Engineer: The target is a bacterial CENP-V/GFA domain-containing protein: MSRVSNMVAEFVATFPTTLRPGVLYVSGAYSTAAHLCCCGCGHEVITPLSRAQWVLTFDGTVSLRPSIGNWTLPCRSHYFIDSGSIRWARRYSEPEIEANREHDRQLLADARIDTPGGRHPLIQYCRSVWRRLRRL

The starting minibinder has 65 residues: DFSFMYSYTKKFSNGAETEEEFRDVLFDAFVFYVLKNGLTEKEIEEQVDSLREFIKIQLEIWRNR

In silico complex, binder last:
């Protein structure tokens, strides 16, 4: 498993089933990007693109801001994609990983703040719609 | 228009080991999409066919991983 040191953007409508190392796939239709973890572990990394999440810049080389922290992966890799190059940062520690999980849980809870247990009428409506869609 | 759902699903599906768990991630993505965008029931109904196709594609992608 070889570390990736360089990254090129490939602009796509949807992501290919198999991602190639060293390629940042960018979907304008889904406002997101995807790549294989630069450590060489083979895991897919998804970076939603927005001013609140990751901002992509392209001037012939690709950059993402802020850093990419793969705290949910076994490798715990942490790096920047900066002007087509990978700049490595320190790995996440176990306390940092737990803090990130708690933050993600809080965001989910905040999205459901007015209906403990998911009883909000809109969420119940979403469940009814989902039942119609599940038979696929 | 489903970019949020796609991004959410790709980010949070790593922990799904069964199709049912993956479907749960998709449902959460759908709920967050609705809440984040302030969609009404009418607006959701207008998108049901597109949602069905989106979900079908995501399931096919996940099954072939």
């Amino acid at each position: 498993m070889s570390r990736v040191s360089n990254m090129v953007a490939e602009f796509v409508a949807t992501f290919p089933t198999t991602l190639r190392p060293g390629v940042l796939y960018v979907s304008g239709a889904y406002s997101t990007a995807a790549h294989l973890c630069c450590c060489g572990c083979g895991h897919e990394v998804i970076t939603p693109l927005s001013r609140a999440q990751w901002v992509l810049t392209f001037d012939g080389t690709v950059s993402l801001r802020p850093s990419i922290g793969n705290w949910t992966l076994p490798c715990r890799s942490h790096y920047f994609i900066d002007s087509g190059s990978i700049r490595w940062a320190r790995r996440y520690s176990e306390p940092e990983i737990e803090a990130n999980r708690e933050h993600d849980r809080q965001l989910l809870a905040d999205a459901r703040i007015d209906t403990p247990g998911g009883r909000h009428p809109l969420i119940q409506y979403c469940r009814s719609v989902w039942r119609r869609l599940r038979r696929l | 228009d489903f970019s949020f759902m796609y991004s959410y699903t790709k980010k949070f599906s790593n922990g799904a080991e069964t199709e049912e768990e993956f479907r749960d991630v998709l449902f959460d993505a759908f709920v967050f999409y609705v809440l984040k965008n302030g969609l009404t029931e009418k607006e959701i109904e207008e998108q049901v066919d597109s949602l069905r196709e989106f979900i079908k594609i995501q399931l096919e992608i996940w099954r072939n991983r």

What is the site like?

Analyst: It spans strands bearing target E44, I46 and W54, loop residues such as F15, and helices carrying arginines, Y125 and W130. The starting binder, our first baseline, has no reliable placement on it. Every structure and binding effect here comes from computation, not experiment.

Engineer: Are binder mutations F2V, in the opening loop, and E45D, in helix 3, an improvement or a regression?

Analyst: Neither; predicted binding is on par. Both side chains shrink, and the pose stays uncertain.

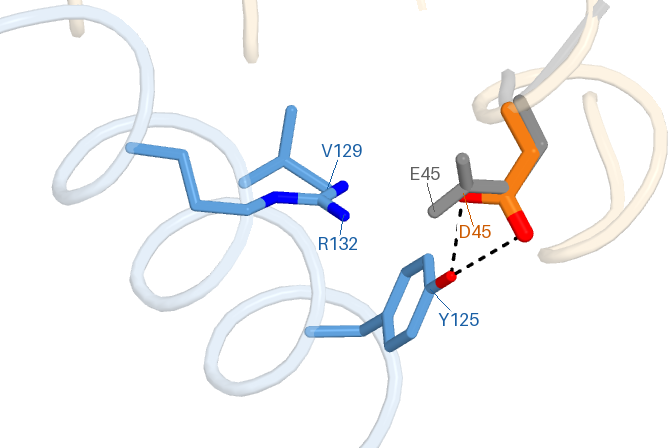
E45D is overlaid near target Y125, V129 and R132, with the old side chain gray, the new orange and the target blue. Only one of the repeated predictions is pictured each time, with dashes for its possible hydrogen bonds; the text counts only contacts that most of the models share.

Engineer: After D1A in that loop, plus S3Y and Y6F in helix 1, does it bind more or less avidly?

Analyst: Apparently neither; modelled binding looks unchanged. Removing a charge and adding a ring settles no pose.

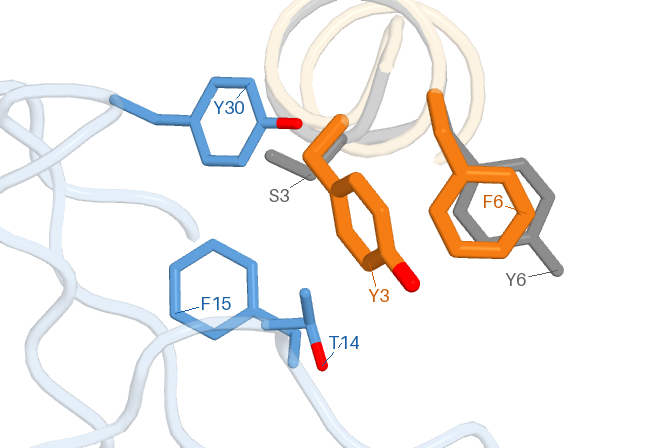
S3Y and Y6F are overlaid near target T14, F15 and Y30.

Engineer: What are Y6E and K10E, in helix 1, likely to do?

Analyst: Likely nothing, the prediction says. The more acidic helix finds no definite position.

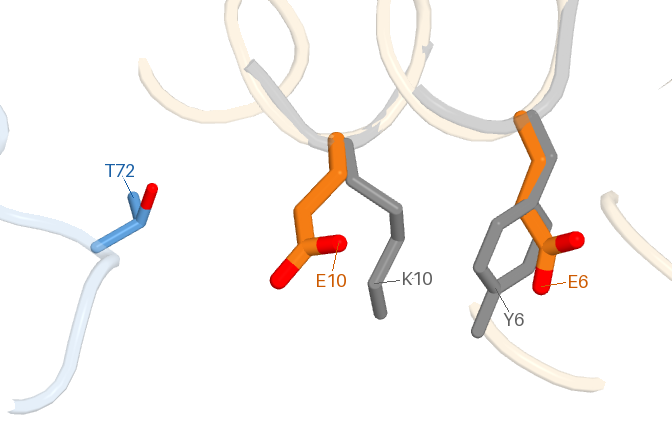
K10E and Y6E are overlaid near target T72.

Engineer: Is a candidate with D28I and L35V in helix 2 and R52K in helix 3 a downgrade?

Analyst: Yes, a predicted downgrade. Without a trustworthy pose, contacts cannot explain it.

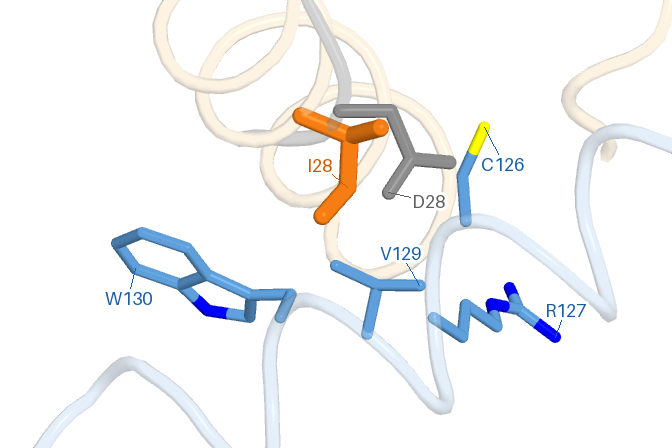
D28I is overlaid near target C126, R127 and W130.

Engineer: Could F27D and F30L in helix 2, with E41L in helix 3, cost some grip?

Analyst: Yes, the modelled grip loosens. Losing two aromatic rings may remove useful hydrophobic surface, though the placement is unresolved.

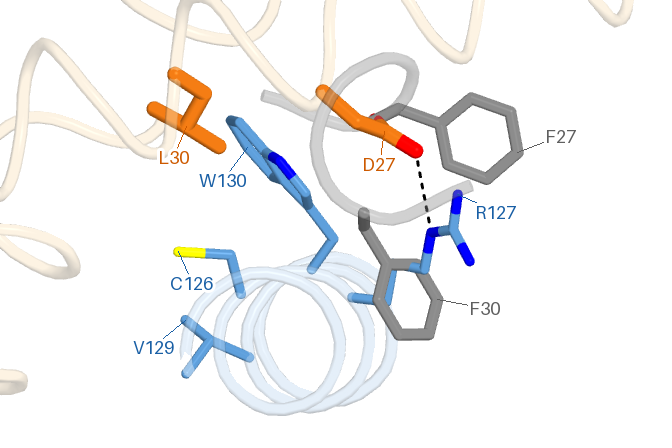
F27D and F30L appear with target C126, V129 and W130.

Engineer: Are S3A in helix 1 and R23Y in helix 2 an improvement or a regression?

Analyst: Neither; computed binding matches the baseline, still without a dependable pose.

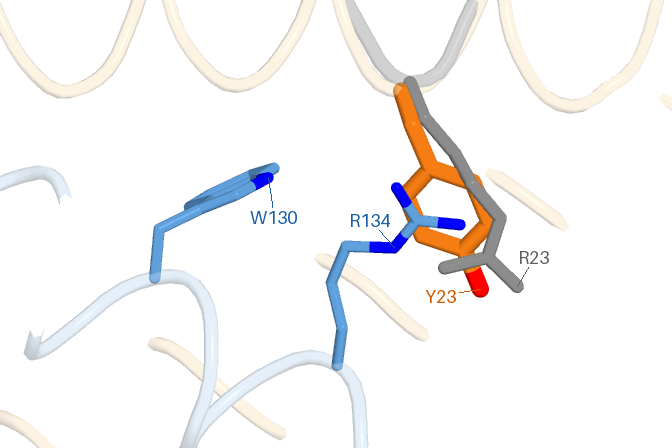
R23Y is overlaid near target W130 and R134.

Engineer: With S3A and K10R in helix 1 and K56Y in helix 3, is binding more or less avid?

Analyst: It looks unchanged in the prediction, and the docking remains unclear.

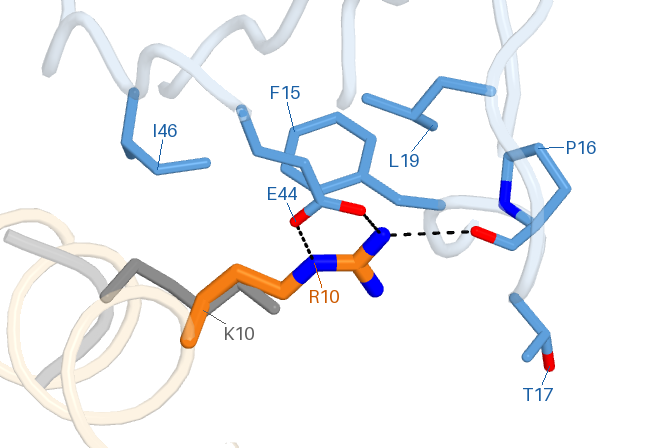
K10R appears with target F15, E44 and I46.

Engineer: What should S3A, F32K and I55F, one in each helix, do?

Analyst: Likely nothing to predicted binding. No reliable contacts emerge.

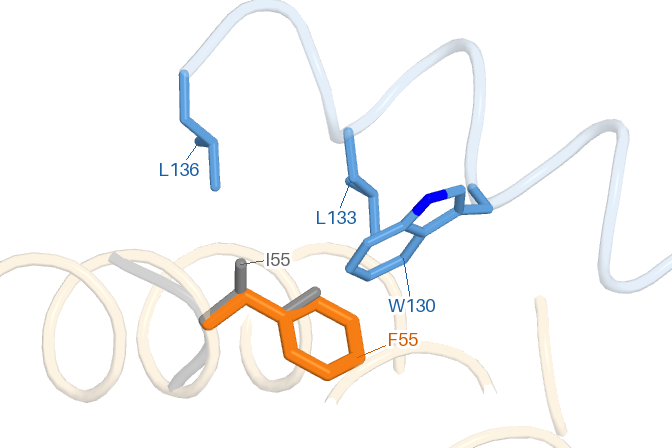
I55F is overlaid near target W130, L133 and L136.

Engineer: Should S7M in helix 1, with F27Y and F30A in helix 2, count as a downgrade?

Analyst: Yes, as modelled, with the pose still unsettled. Both candidates altering binder F27 and F30 fare worse, hinting that these rings matter, though neither is changed alone.

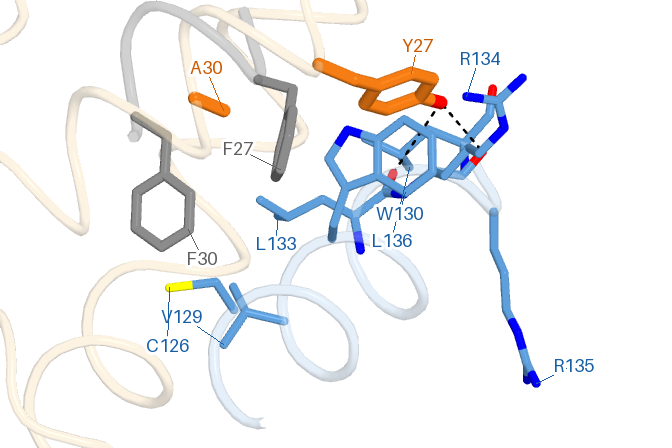
F27Y and F30A appear with target C126, V129 and W130.

Engineer: Could S7N in helix 1 and D28Y in helix 2 loosen the grip?

Analyst: No, the expected grip stays as before. Placement remains doubtful, and the starting sequence is still the baseline.

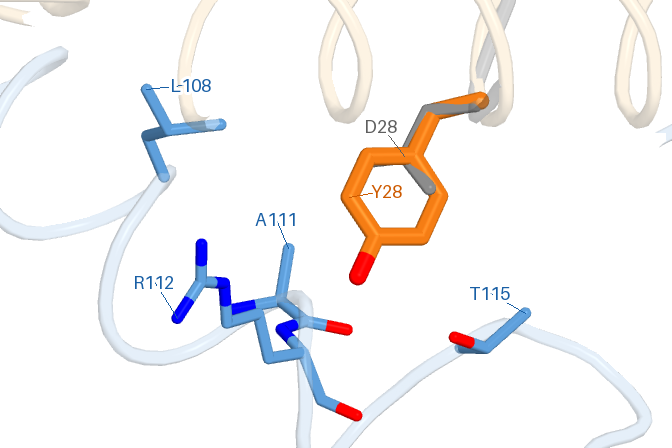
D28Y is overlaid near target L108 and R112.

Engineer: Are S7N and K11Q in helix 1, with F32Y in helix 2, an improvement or a regression?

Analyst: A predicted improvement, and the new baseline. A credible pose appears, with binder N7 against target L73. Q11 lies against target W71 and T72, hydrogen bonding to T72 and the G69 backbone. Y32 rests on target T32, I46 and P48.

Glutamine's amide suits exposed backbone, while tyrosine suits a partly polar strand surface. Either may help, but their contributions cannot be separated from that of S7N.

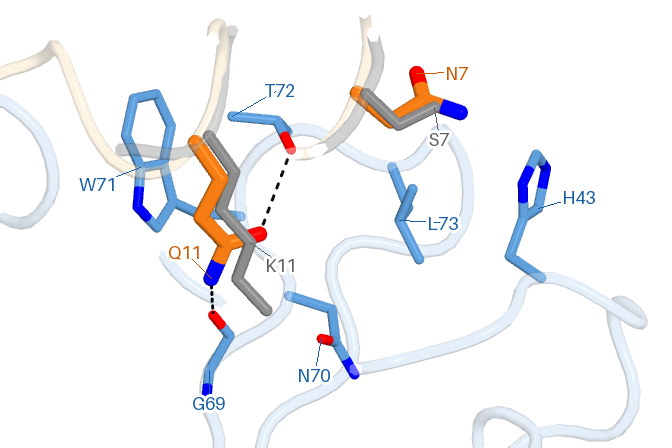
K11Q and S7N are overlaid near target G69, W71, T72 and L73.

Engineer: Binder F4, in helix 1, touches target I46, and K36, in helix 2, forms a salt bridge with target E44. After F4H and K36R, is binding more or less avid?

Analyst: Far more avid, the prediction suggests, and both carry forward. R36 keeps the salt bridge, lies against target F15 and L19, and hydrogen bonds to the P16 and T17 backbone. H4 only grazes target E44, while binder Y8 and Q11 take over target I46. Q11 now bonds to that residue's backbone instead of G69's.

Arginine's broad guanidinium can engage more partners than lysine's amine, which may anchor the target loop. Removing F4 may also make room for helix 1 to settle.

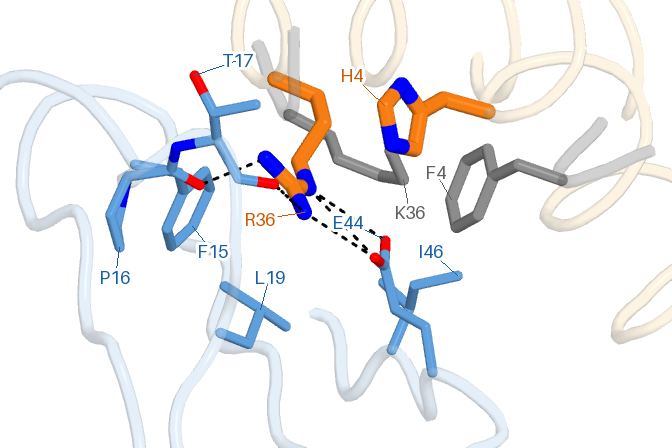
K36R and F4H appear with target F15, P16, T17, L19, E44 and I46.

Engineer: In helix 2, R36 holds that loop, while Y32 now touches target F15, T32 and I46 and hydrogen bonds to E44. What are Y32K and R36K likely to do?

Analyst: Likely diminish predicted binding greatly, so the baseline stands. The pose becomes unreliable. Positive charge near target E44 seems insufficient without the ring, the guanidinium or both.

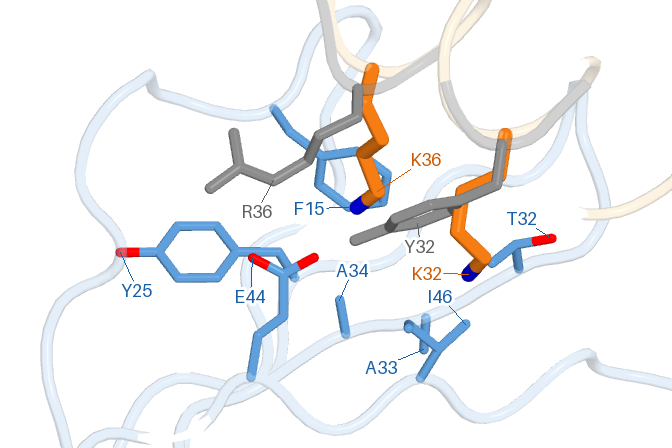
R36K and Y32K are overlaid near target F15, T32, E44 and I46.

Engineer: Binder Q11 bonds to target I46, L26 touches target W130, and R52 meets target L133 and L136. Are Q11F, L26R and R52W, one per helix, a downgrade?

Analyst: Yes, a large predicted downgrade, with no dependable pose, and none is kept. Phenylalanine cannot supply glutamine's hydrogen bond, arginine puts charge into a hydrophobic contact, and tryptophan adds bulk. Any could be responsible.

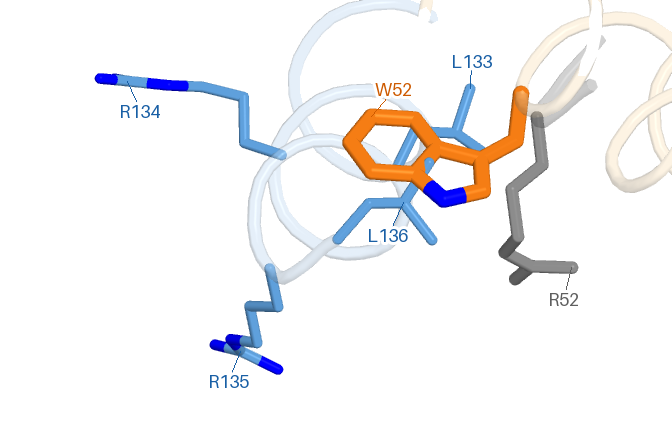
R52W is overlaid near target L133 and L136.

Engineer: Binder Y32 sits on the target strands, and I55, in helix 3, touches target W130 and L133. Could Y32V and I55V cost some grip?

Analyst: Yes, the modelled grip loosens sharply, so the baseline stays. The pose shifts: V32 meets target D104 and L108, V55 meets target W130 and L136, and binder Y8 and Q11 leave target I46. Valine probably lacks the reach and hydroxyl to replace Y32, though that mutation is not isolated.

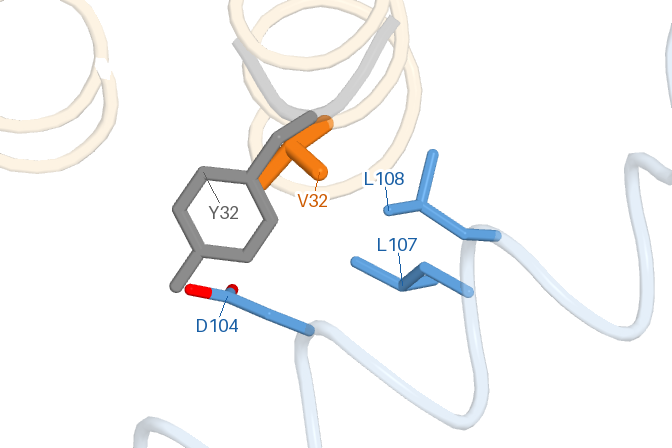
Y32V is overlaid near target D104, L107 and L108.

Engineer: Binder G15, in helix 1, grazes target R101 and R105. F30, in helix 2, lies on target C126, V129 and W130. Are G15L and F30W an improvement or a regression?

Analyst: A computed improvement, and both join the baseline. L15 rests against target R101 and L108, while W30 keeps the same partners. Leucine supplies a side chain where glycine has none, and the larger ring may cover its hydrophobic patch better. Together they apparently outweigh some lost packing at binder R36, R52 and I55.

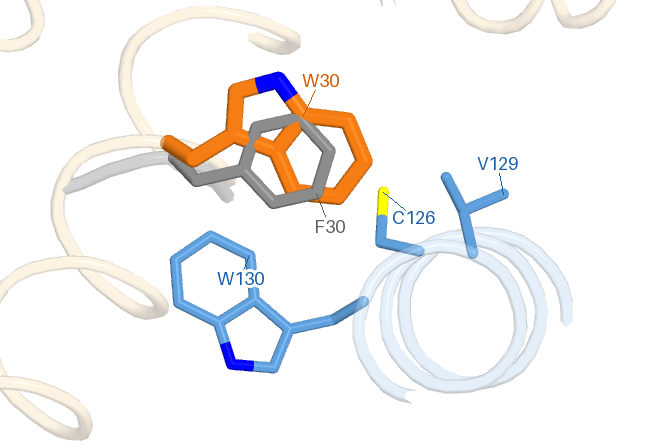
F30W appears with target C126, V129 and W130.

Engineer: Binder F12 contacts target I46, P48 and W54; L35 contacts target F15, S27 and Y30; V48 skims target V129 and L133. After F12V, L35M and V48F, one per helix, is binding more or less avid?

Analyst: Far less avid, as predicted, and the baseline holds. V12 retains only target W54, and M35 only target Y30. Q11 leaves target I46 for N70. F48 packs against target V129, R132 and L133, apparently without compensating. Shrinking F12 may unseat helix 1 from the strands, although added bulk at binder position 48 could also disturb the fit.

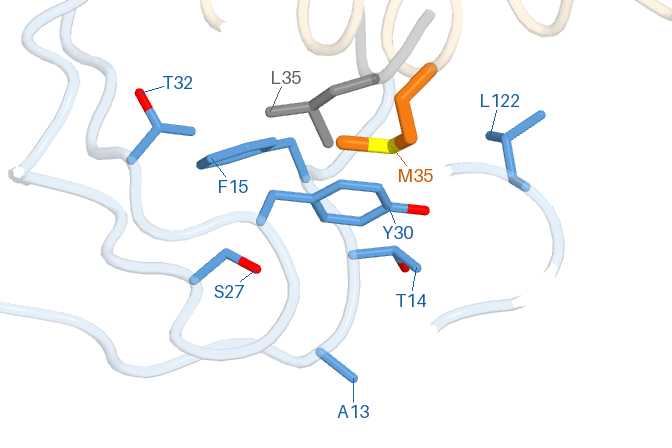
L35M appears with target F15, S27, Y30 and T32.

Engineer: In helix 2, R23 sits near the like charge of target R134, and L35 still touches target F15, S27 and Y30. In helix 3, I55 touches target W130. What are R23Y, L35M and I55V likely to do?

Analyst: Likely enhance binding, by the prediction, and all are kept. Y23 lies against target R134, M35 against target F15, Y30 and T32, and V55 against target W130. Binder L15 also gains target D104, and binder L51 gains target W130.

Replacing repulsion with aromatic packing is a plausible reason, though R23Y with S3A brings no gain in the unanchored starting binder. L35M and I55V each appear in much poorer candidates too, so the accompanying mutations seem to matter.

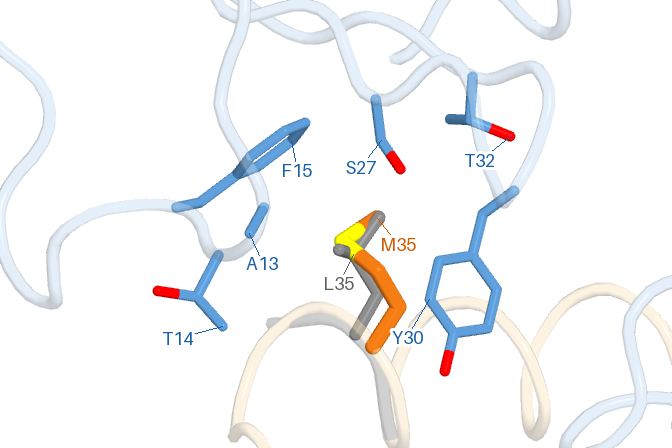
L35M appears with target F15, S27, Y30 and T32.

Engineer: Which design is best overall?

Analyst: This last candidate, predicted to bind far better than the start, with a confident interface. It carries F4H, S7N, K11Q, G15L, R23Y, F30W, F32Y, L35M, K36R and I55V: DFSHMYNYTKQFSNLAETEEEFYDVLFDAWVYYVMRNGLTEKEIEEQVDSLREFVKIQLEIWRNR

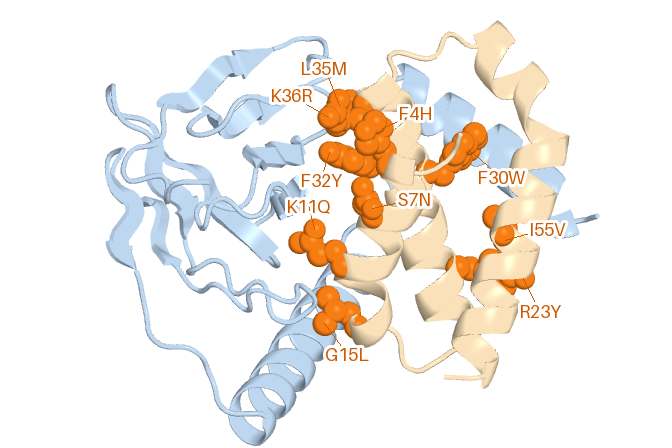
The whole complex shows the target pale blue and the binder pale orange, with side chains that differ from the start as orange spheres.

Engineer: What does this target want from a binder?

Analyst: Along the target's strands and loop, the predictions favor aromatic packing combined with hydrogen bonds. Binder Y8 and F12 cover target I46 and P48, and binder Q11 bonds to the I46 backbone. Binder Y32 and R36 engage target E44, with R36 also reaching the loop backbone.

On the target's helices, they favor hydrophobic binder side chains at 26, 27, 30, 51 and 55 around target W130, with rings at 27 and 30. Binder L15 and Y23 pack against target arginines, while binder E17, E20, E21, D28 and E45 offer them salt bridges.

They disfavor candidates that shrink binder F12, the ring at 30 or Y32, put charge at 26 or 27, or remove the hydrogen-bonding groups of Q11 or R36. Because the mutations come in groups, each single-position preference remains an inference.